A binder to this site on the putative signal transducing protein from Gillisia faces a mixed surface. Its helices and strands interleave acidic and basic side chains with aliphatic and aromatic ones, so the binder must cover nonpolar groups without leaving buried charges unpaired.

Target sequence: MNFITVFSTPNSFQIAIIRNLFDMEGIAYRIFDDVMNSAAGIAGLGNHGVRVQVSEDDYIKARYIIDKAEF

Starting antibody Fv: VH: QVQLQQSGAEVKKPGESLKISCKGSGYNFADYWLGWVRQMPGKGLEWMGIIDLKESYIRYSPSFQGQVTISADKSISTAYMQWSSLKASDTAMYYCAREGEGDGRGGGYLGNLVFEIWGQGTMVTVSS VL: DIQMTQSPSTLSASVGDRVTITCRASQSISSFLAWYQQKPGKAPKLLIYQASTLQSGVPSRFSGSESGTEFTLTISSLQPDDFATYYCQQYDNLLLTFGQGTKLEIK

Modelled complex:
């Protein structure tokens, strides 16, 4: 189905905030940990961190919530 | 300055192929969604599709699904629209446009899916 | 599909007039609505996003409001530079749609 990335970050604190915000708003999400890129730890090699995905139907609302989040 | 520079006007015959381009400059090209908009002569704006350049995700308008192909080459900051077989009804102005900036505290480029920056347009004329 | 219906199709007005243009969504779109201005031979220009937030550099005589599924663009005192075609656009989901446009002509 149509889940797309709305945010990615290596910062676990930011992930925790996003999980709480999406839970409060009832937004279904997937947490996609890019472990191989994180495990490499070398600057310039792939994307680091965790991807947050939401459905296409929730994308705009999710994006708005992240834009207003206090990081 | 942030710009979108589109390829020049095209005069084509029905059945010919065409690929038009949209080059972004003055910003990180892959960080923003880019959309395509058609305007037939004397008519309104029609959204054709958008591309998330970071994730290579494409969404087409149902009216244009299967009619055109959106693509990009991020190494040269350029997006494309192409037709495999043009029709006279494809005669129109074609704009590319970039999404706006975010205005919150959350990340800078998580903007509204509104078209803040527009290319100058590419006029495509298809006639016998 | 979210359909956007603009009215009127054409509006004649004089410099100094207050004018309003209306856009109605076929379903709730929250505040995810933008307004654009387009002059002949030019690309559209973003005026307003989030229903009522003015884009940087847009004169304060432009304003936007919403009530339910009805959205209004207002020009408080029309200037010669404001004669153009205006479009609304919803972005409540990834299937973006424009209204059909309102042509604002000099009376």
């Amino acid at each position: 189905m149509n889940f797309i990335t709305v945010f990615s970050t290596p910062n676990s604190f930011q992930i925790a905030i996003i999980r709480n915000l999406f839970d409060m708003e009832g937004i279904a999400y997937r947490i996609f940990d890019d472990v191989m890129n994180s495990a490499a730890g070398i600057a310039g090699l792939g994307n680091h961190g965790v991807r947050v995905q939401v459905s296409e139907d929730d994308y705009i609302k999710a994006r708005y919530i992240i834009d207003k989040a206090e990081f | 300055q942030v710009q979108l520079q589109q390829s020049g006007a095209e005069v084509k015959k029905p059945g010919e192929s065409l690929k038009i381009s949209c080059k972004g400059s003055g910003y990180n090209f892959a960080d923003y969604w880019l959309g395509w908009v058609r305007q037939m002569p004397g008519k309104g704006l029609e959204w054709m599709g958008i591309i998330d350049l970071k994730e290579s995700y494409i969404r087409y308008s149902p009216s244009f699904q299967g009619q055109v192909t959106i693509s990009a080459d991020k190494s040269i900051s350029t997006a494309y629209m192409q037709w495999s077989s043009l029709k006279a009804s494809d005669t129109a102005m074609y704009y590319c446009a970039r999404e706006g900036e975010g205005d919150g505290r959350g990340g800078g480029y998580l903007g509204n899916l509104v078209f803040e920056i527009w290319g100058q347009g590419t006029m495509v004329t298809v006639s016998s | 599909d979210i359909q956007m219906t603009q009215s009127p199709s054409t509006l004649s007005a004089s410099v100094g007039d207050r004018v309003t243009i209306t856009c109605r969504a076929s379903q709730s779109i929250s505040s995810f609505l933008a307004w654009y201005q387009q002059k002949p031979g030019k690309a559209p220009k973003l005026l307003i996003y989030q229903a009522s937030t003015l884009q940087s550099g847009v004169p304060s005589r432009f304003s936007g409001s919403e009530s339910g599924t009805e959205f209004t663009l207002t020009i408080s005192s029309l200037q010669p530079d404001d004669f153009a075609t205006y479009y609304c656009q919803q972005y409540d989901n990834l299937l973006l749609t424009f209204g059909q446009g309102t042509k604002l002509e000099i009376k």

All structures and outcomes here are model predictions, untested by experiment. H: and L: mark the binder's heavy and light chains, while target residues have no prefix. Numbering is sequential along each chain. Each candidate is built on and compared with the current lead, initially the starting Fv.

## Candidate 1

Do H:G104Y, H:G111I and L:Y91F together help, hurt or do neither? The glycine backbones hydrogen-bond to D67 and R63 respectively, and L:Y91 grazes I60.

Prediction: They hurt. No reliable binding mode emerges. The heavy-chain CDR3 loop may need glycine's backbone freedom, though no mutation is isolated.

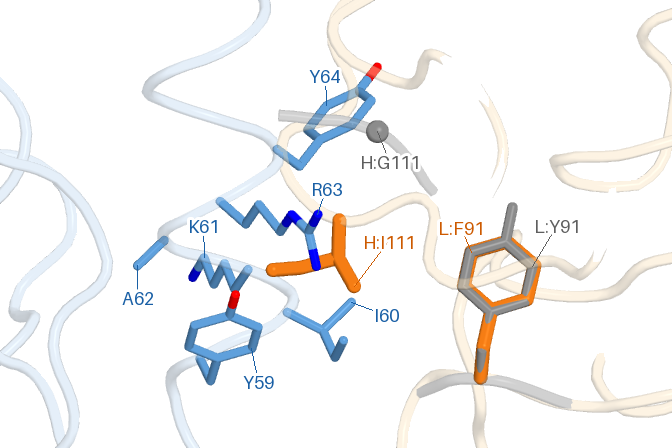
H:G111I and L:Y91F overlaid on the lead's pose near I60 and R63, with old side chains gray, new ones orange and target residues blue. In every panel, a dashed line is a polar contact in that particular model; the text counts only contacts that most of the models share.

## Candidate 2

If we make H:Y57F, H:G102Y and L:F32E, do we lose affinity? H:Y57 contacts I4 and hydrogen-bonds to E56, H:G102 skims D67, and L:F32 rests against I60 and Y64.

Prediction: Yes, modelled affinity falls sharply. The pose becomes uncertain. Removing a bonding hydroxyl and putting a charge against nonpolar surface could both contribute.

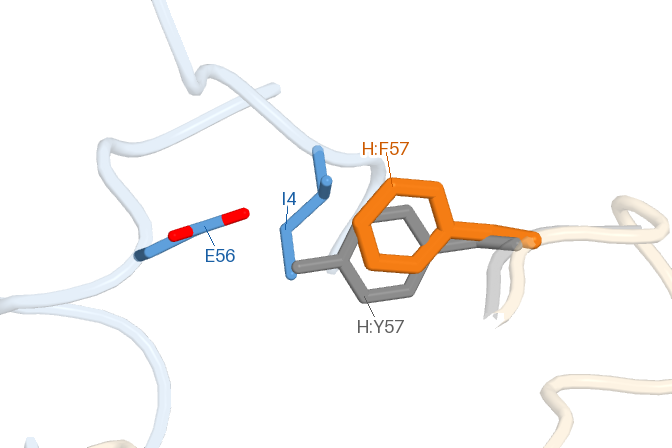
H:Y57F overlaid on the lead's pose beside I4 and E56.

## Candidate 3

Is H:L110V affinity-enhancing, affinity-reducing or neutral? The leucine lies against F7, R63 and I66.

Prediction: Neutral, so it is not adopted. Valine keeps R63 and I66 and trades F7 for D67, apparently an even exchange.

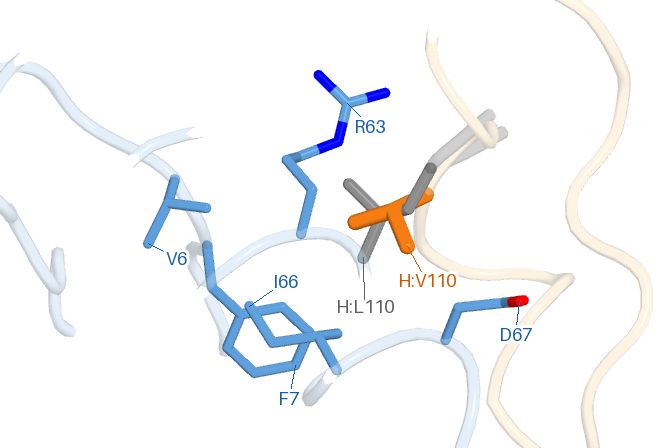
H:L110V among F7, R63, I66 and D67.

## Candidate 4

Is H:Y109N worth pursuing? The tyrosine only brushes R63.

Prediction: Not for binding, which is expected to stay about the same. Asparagine makes no lasting contact, suggesting the ring contributes little.

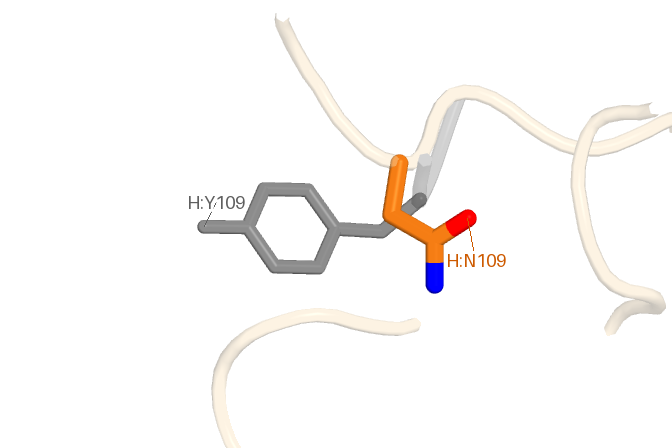
H:Y109N, with no target residue close enough to draw.

## Candidate 5

Is H:L113Q likely to gain or lose affinity? The leucine nestles against Y59, I60 and R63.

Prediction: Likely to lose it. The binder has no dependable placement, probably because a polar amide suits this largely nonpolar contact poorly.

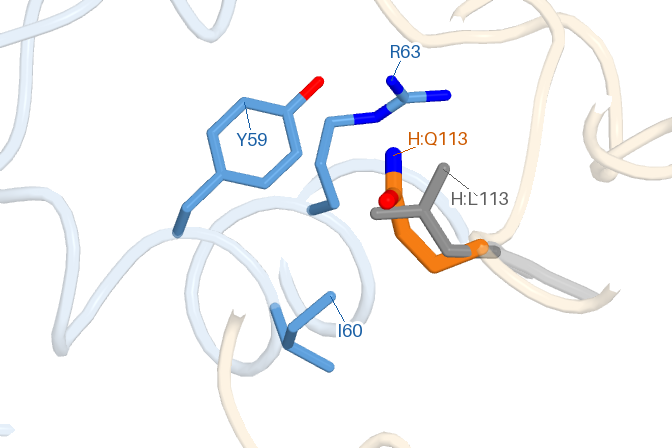
H:L113Q beside Y59, I60 and R63.

## Candidate 6

How do H:G102D, H:G104I and H:G106D affect recognition? H:G102 lightly touches D67, while the other two glycines make backbone hydrogen bonds to it.

Prediction: Recognition suffers. No clear pose remains. The added acids may repel D67, or losing three glycines may strain the loop.

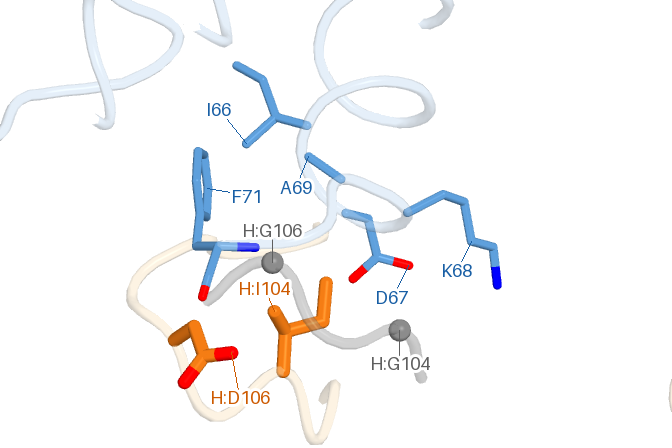
H:G106D and H:G104I overlaid on the lead's pose near D67, K68 and A69.

## Candidate 7

Do H:G108I, H:L110V and H:N112I help, hurt or do neither? Of these CDR3 positions, only H:L110 has steady contacts, with F7, R63 and I66.

Prediction: They help greatly, and this becomes the current lead. H:I108 reaches F7, Q14, I66 and F71, H:V110 meets R63, I66 and D67, and H:I112 grazes R63. H:G106 loses its D67 bond and H:L113 its Y59 contact. Since H:L110V alone is neutral, nonpolar burial by H:I108 is a plausible explanation, but its effect is not separated from the others.

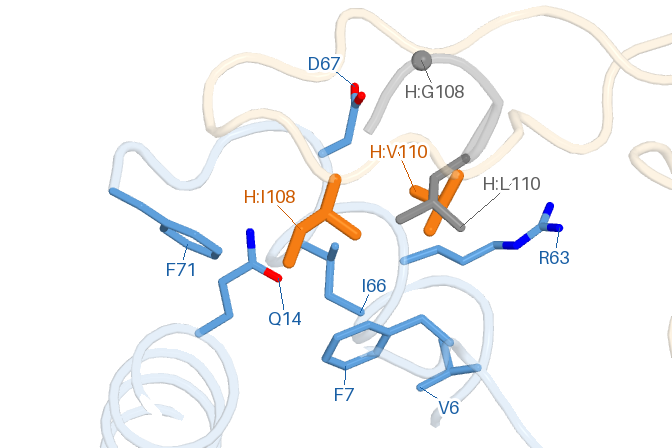
H:L110V and H:G108I with F7, Q14, R63, I66 and F71.

## Candidate 8

If we make H:D52W, do we lose affinity? This CDR2 aspartate has no stable target contact.

Prediction: No, computed affinity rises, and the mutation joins the current lead. Tryptophan only skims T5 and Y59, but H:E55 gains a hydrogen bond to T5, and H:Y57 switches its bond from E56 to the T5 backbone. The benefit may come from repositioning these neighbours.

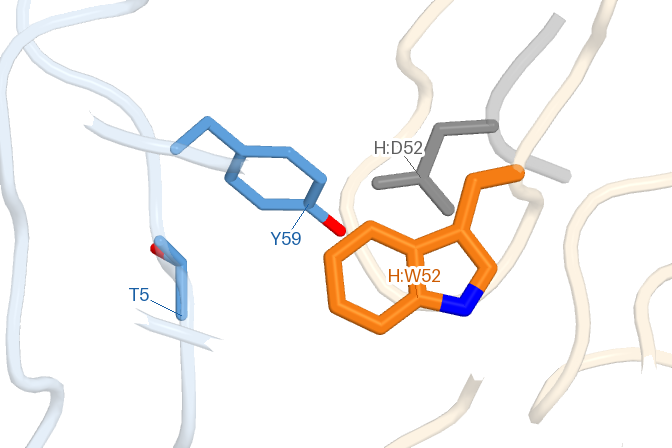
H:D52W beside T5 and Y59.

## Candidate 9

Does L:L94R enhance, reduce or preserve affinity? This light-chain CDR3 leucine sits against E56 and Y59.

Prediction: It greatly reduces modelled affinity. No convincing complex forms. Although E56 offers an opposite charge, arginine may be too long and polar for this space.

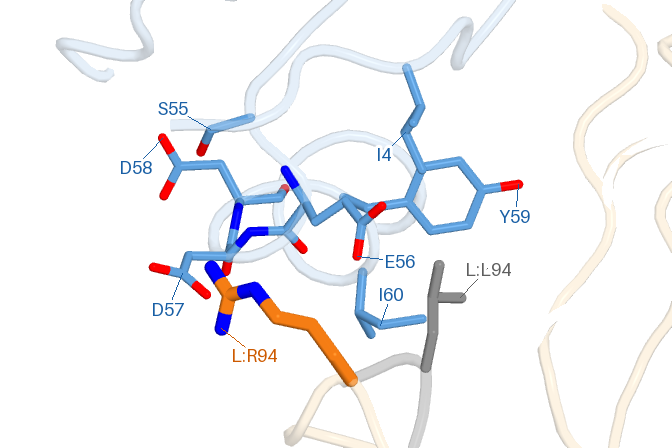
L:L94R overlaid on the lead's pose near E56 and Y59.

## Candidate 10

Is combining H:R59K, H:L113M and L:D92L worthwhile? H:R59 forms a salt bridge with E56, H:L113 contacts I60, and L:D92 just reaches I60.

Prediction: Not for binding, which is predicted to be essentially unchanged, so the lead stays. Lysine keeps the bridge, methionine keeps I60, and L:L92 remains peripheral. The important chemistry seems conserved.

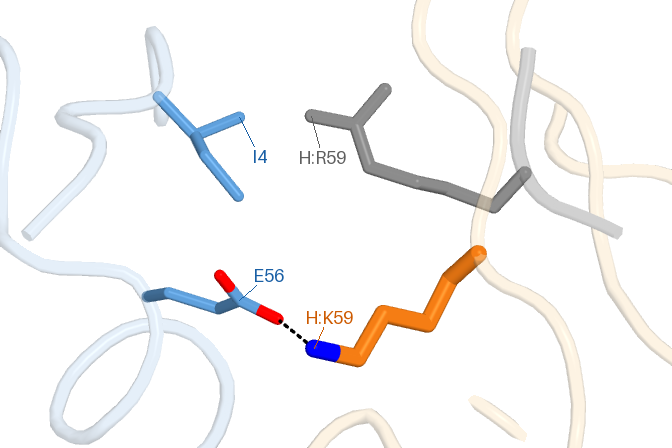
H:R59K beside I4 and E56.

## Candidate 11

Are H:G106S, H:Y109F and H:L113W likely to gain or lose affinity? H:G106 now bonds backbone to backbone with A69, H:Y109 brushes F7, and H:L113 contacts I60.

Prediction: Likely to lose a great deal. The binding mode is unresolved. Tryptophan may crowd I60, although the other changes could share responsibility.

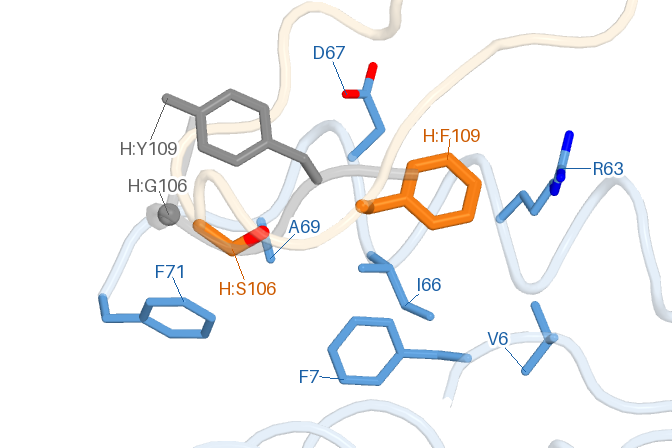
H:G106S and H:Y109F overlaid on the lead's pose near F7 and A69.

## Candidate 12

What does H:Y57G do to recognition? The tyrosine covers I4 and hydrogen-bonds to T5, including its backbone.

Prediction: Recognition suffers badly. The model finds no trustworthy pose, presumably because glycine offers this strand neither a ring nor a hydroxyl.

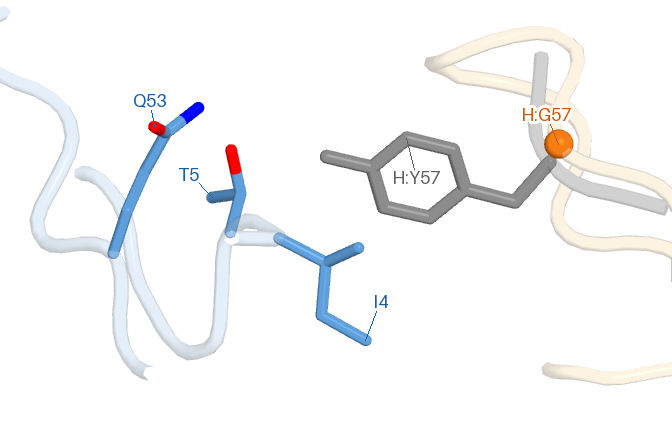
H:Y57G overlaid on the lead's pose near I4, T5 and Q53.

## Candidate 13

Are H:W52Y, H:G106R and H:I108R helpful, harmful or neutral? H:W52 skims T5 and Y59, H:G106 bonds to A69, and H:I108 fits among F7, Q14, I17, I18, I66 and F71.

Prediction: Very harmful. H:R108 hydrogen-bonds to the target backbone but gives up Q14, I17 and I18. H:Y52 and H:R106 make only glancing contacts, and the salt bridge from H:E55 to R51 disappears. The new bonds may not repay burying a charge.

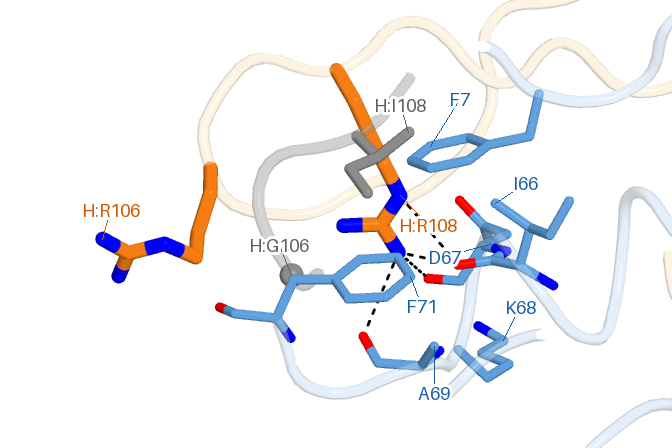
H:I108R and H:G106R near F7, I66 and F71, with the lead overlaid on the new pose.

## Candidate 14

If we make H:E55N, do we lose affinity? The glutamate touches and hydrogen-bonds to T5 and pairs with R51.

Prediction: Yes, expected affinity drops steeply. Placement becomes unreliable, probably because the shorter, neutral asparagine cannot replace the salt bridge.

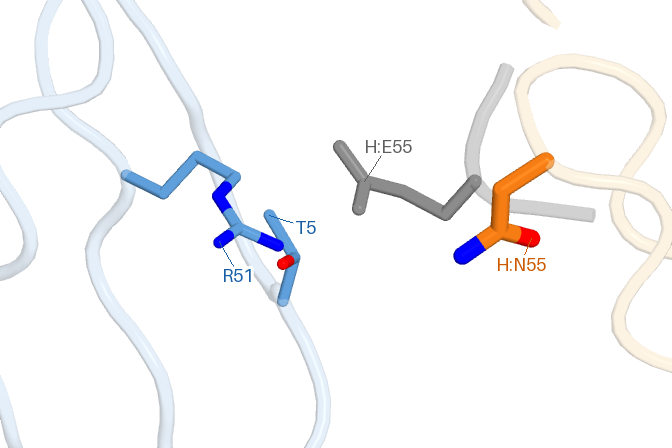
H:E55N overlaid on the lead's pose beside T5 and R51.

## Candidate 15

Is L:F32L affinity-enhancing, affinity-reducing or neutral? This CDR1 ring lies against I60 and Y64.

Prediction: Strongly affinity-reducing in the model. Leucine loses Y64 and scarcely reaches I60, suggesting that the ring's size and shape matter beyond its hydrophobicity.

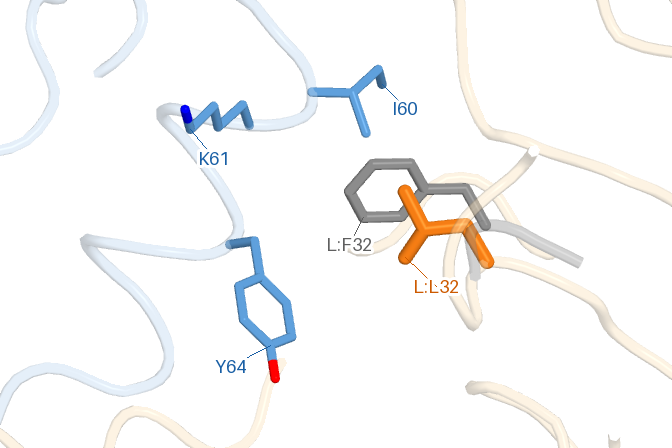
L:F32L beside I60, K61 and Y64.

## Candidate 16

Are H:G106L, H:Y109L and H:L113T worth pursuing? The existing residues bond to A69, brush F7 and contact I60, respectively.

Prediction: No, computed binding is weaker. H:L106 meets Q14, I17, A69 and F71, H:L109 has no steady partner, and H:T113 keeps I60 while bonding to R63. However, H:Y57 and H:R105 lose bonds to the target backbone, and H:I108 loses F71. These mixed changes do not clearly explain the decline.

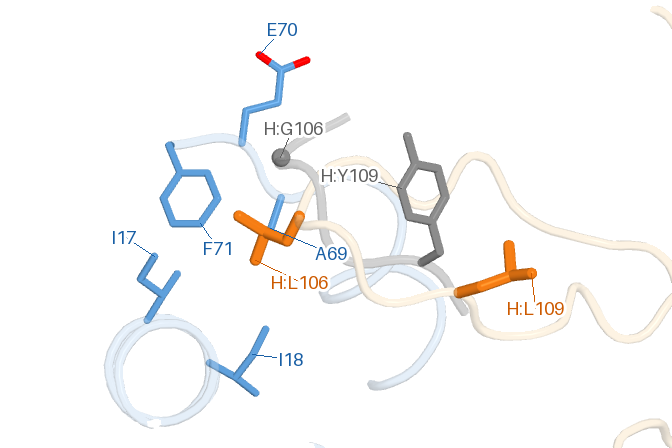
H:G106L and H:Y109L with I17, A69 and F71.

## Candidate 17

Should H:I108G, H:V110P and H:L113P gain or lose affinity? H:I108 covers the patch around F7, H:V110 contacts R63, I66 and D67, and H:L113 meets I60.

Prediction: A large loss is expected. The pose shifts, with H:G108 disengaged, the H:P110 backbone bonding to Y59 and H:P113 still against I60. The H:W33 hydrogen bond to Y59 and the H:E55 salt bridge vanish. Lost burial and loop distortion by proline are plausible causes.

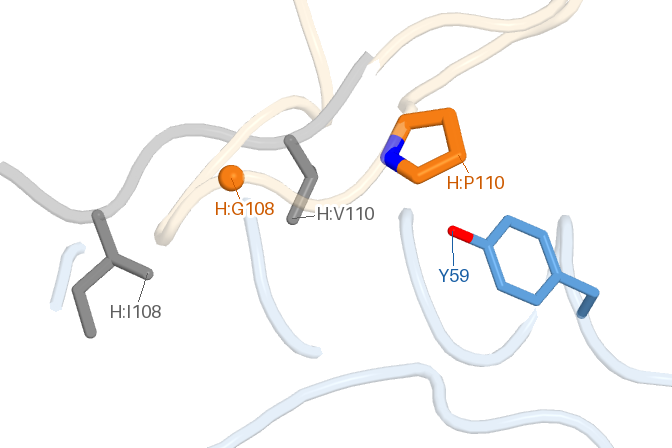
H:I108G and H:V110P with Y59, the lead overlaid on the new pose.

## What the predictions favor

The best design is candidate 8, carrying H:D52W, H:G108I, H:L110V and H:N112I. It is predicted to bind far better than the start, with moderate confidence in its interface.

Final sequence: VH: QVQLQQSGAEVKKPGESLKISCKGSGYNFADYWLGWVRQMPGKGLEWMGIIWLKESYIRYSPSFQGQVTISADKSISTAYMQWSSLKASDTAMYYCAREGEGDGRGGIYVGILVFEIWGQGTMVTVSS VL: DIQMTQSPSTLSASVGDRVTITCRASQSISSFLAWYQQKPGKAPKLLIYQASTLQSGVPSRFSGSESGTEFTLTISSLQPDDFATYYCQQYDNLLLTFGQGTKLEIK

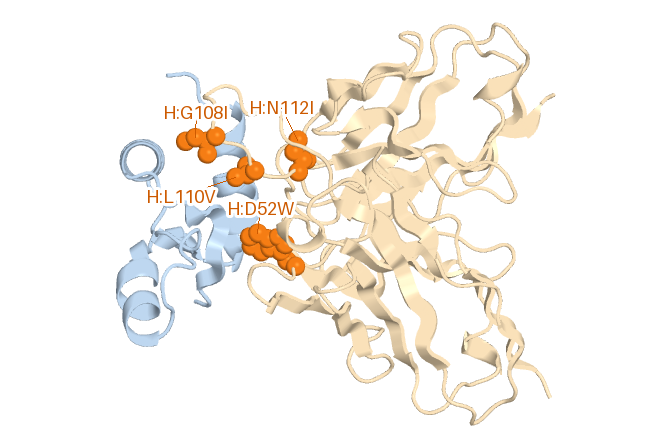
The final complex, with the target pale blue, the binder pale orange and mutated side chains as orange spheres.

The predictions favor an aliphatic side chain at H:108 against the patch formed by F7, I17, I18, I66 and F71, although that evidence comes from combined mutations. Along the strands, they favor glutamate at H:55 for R51, tyrosine at H:57 for I4 and T5, and tryptophan nearby at H:52. The helix bearing Y59, I60 and Y64 prefers an aromatic ring at L:32 and leucine-like side chains at L:94 and H:113. The best design also retains H:W33 against Y59, a positive charge at H:59 for E56, and H:E99 opposite R63.

H:109 tolerates asparagine, and H:110 accepts leucine or valine. The predictions argue against putting charged or polar groups into the nonpolar contacts, shrinking H:Y57 or L:F32, and neutralizing H:E55. The backbone-bonding glycines H:G104, H:G106 and H:G111 are best kept, since every combination replacing any of them fares worse.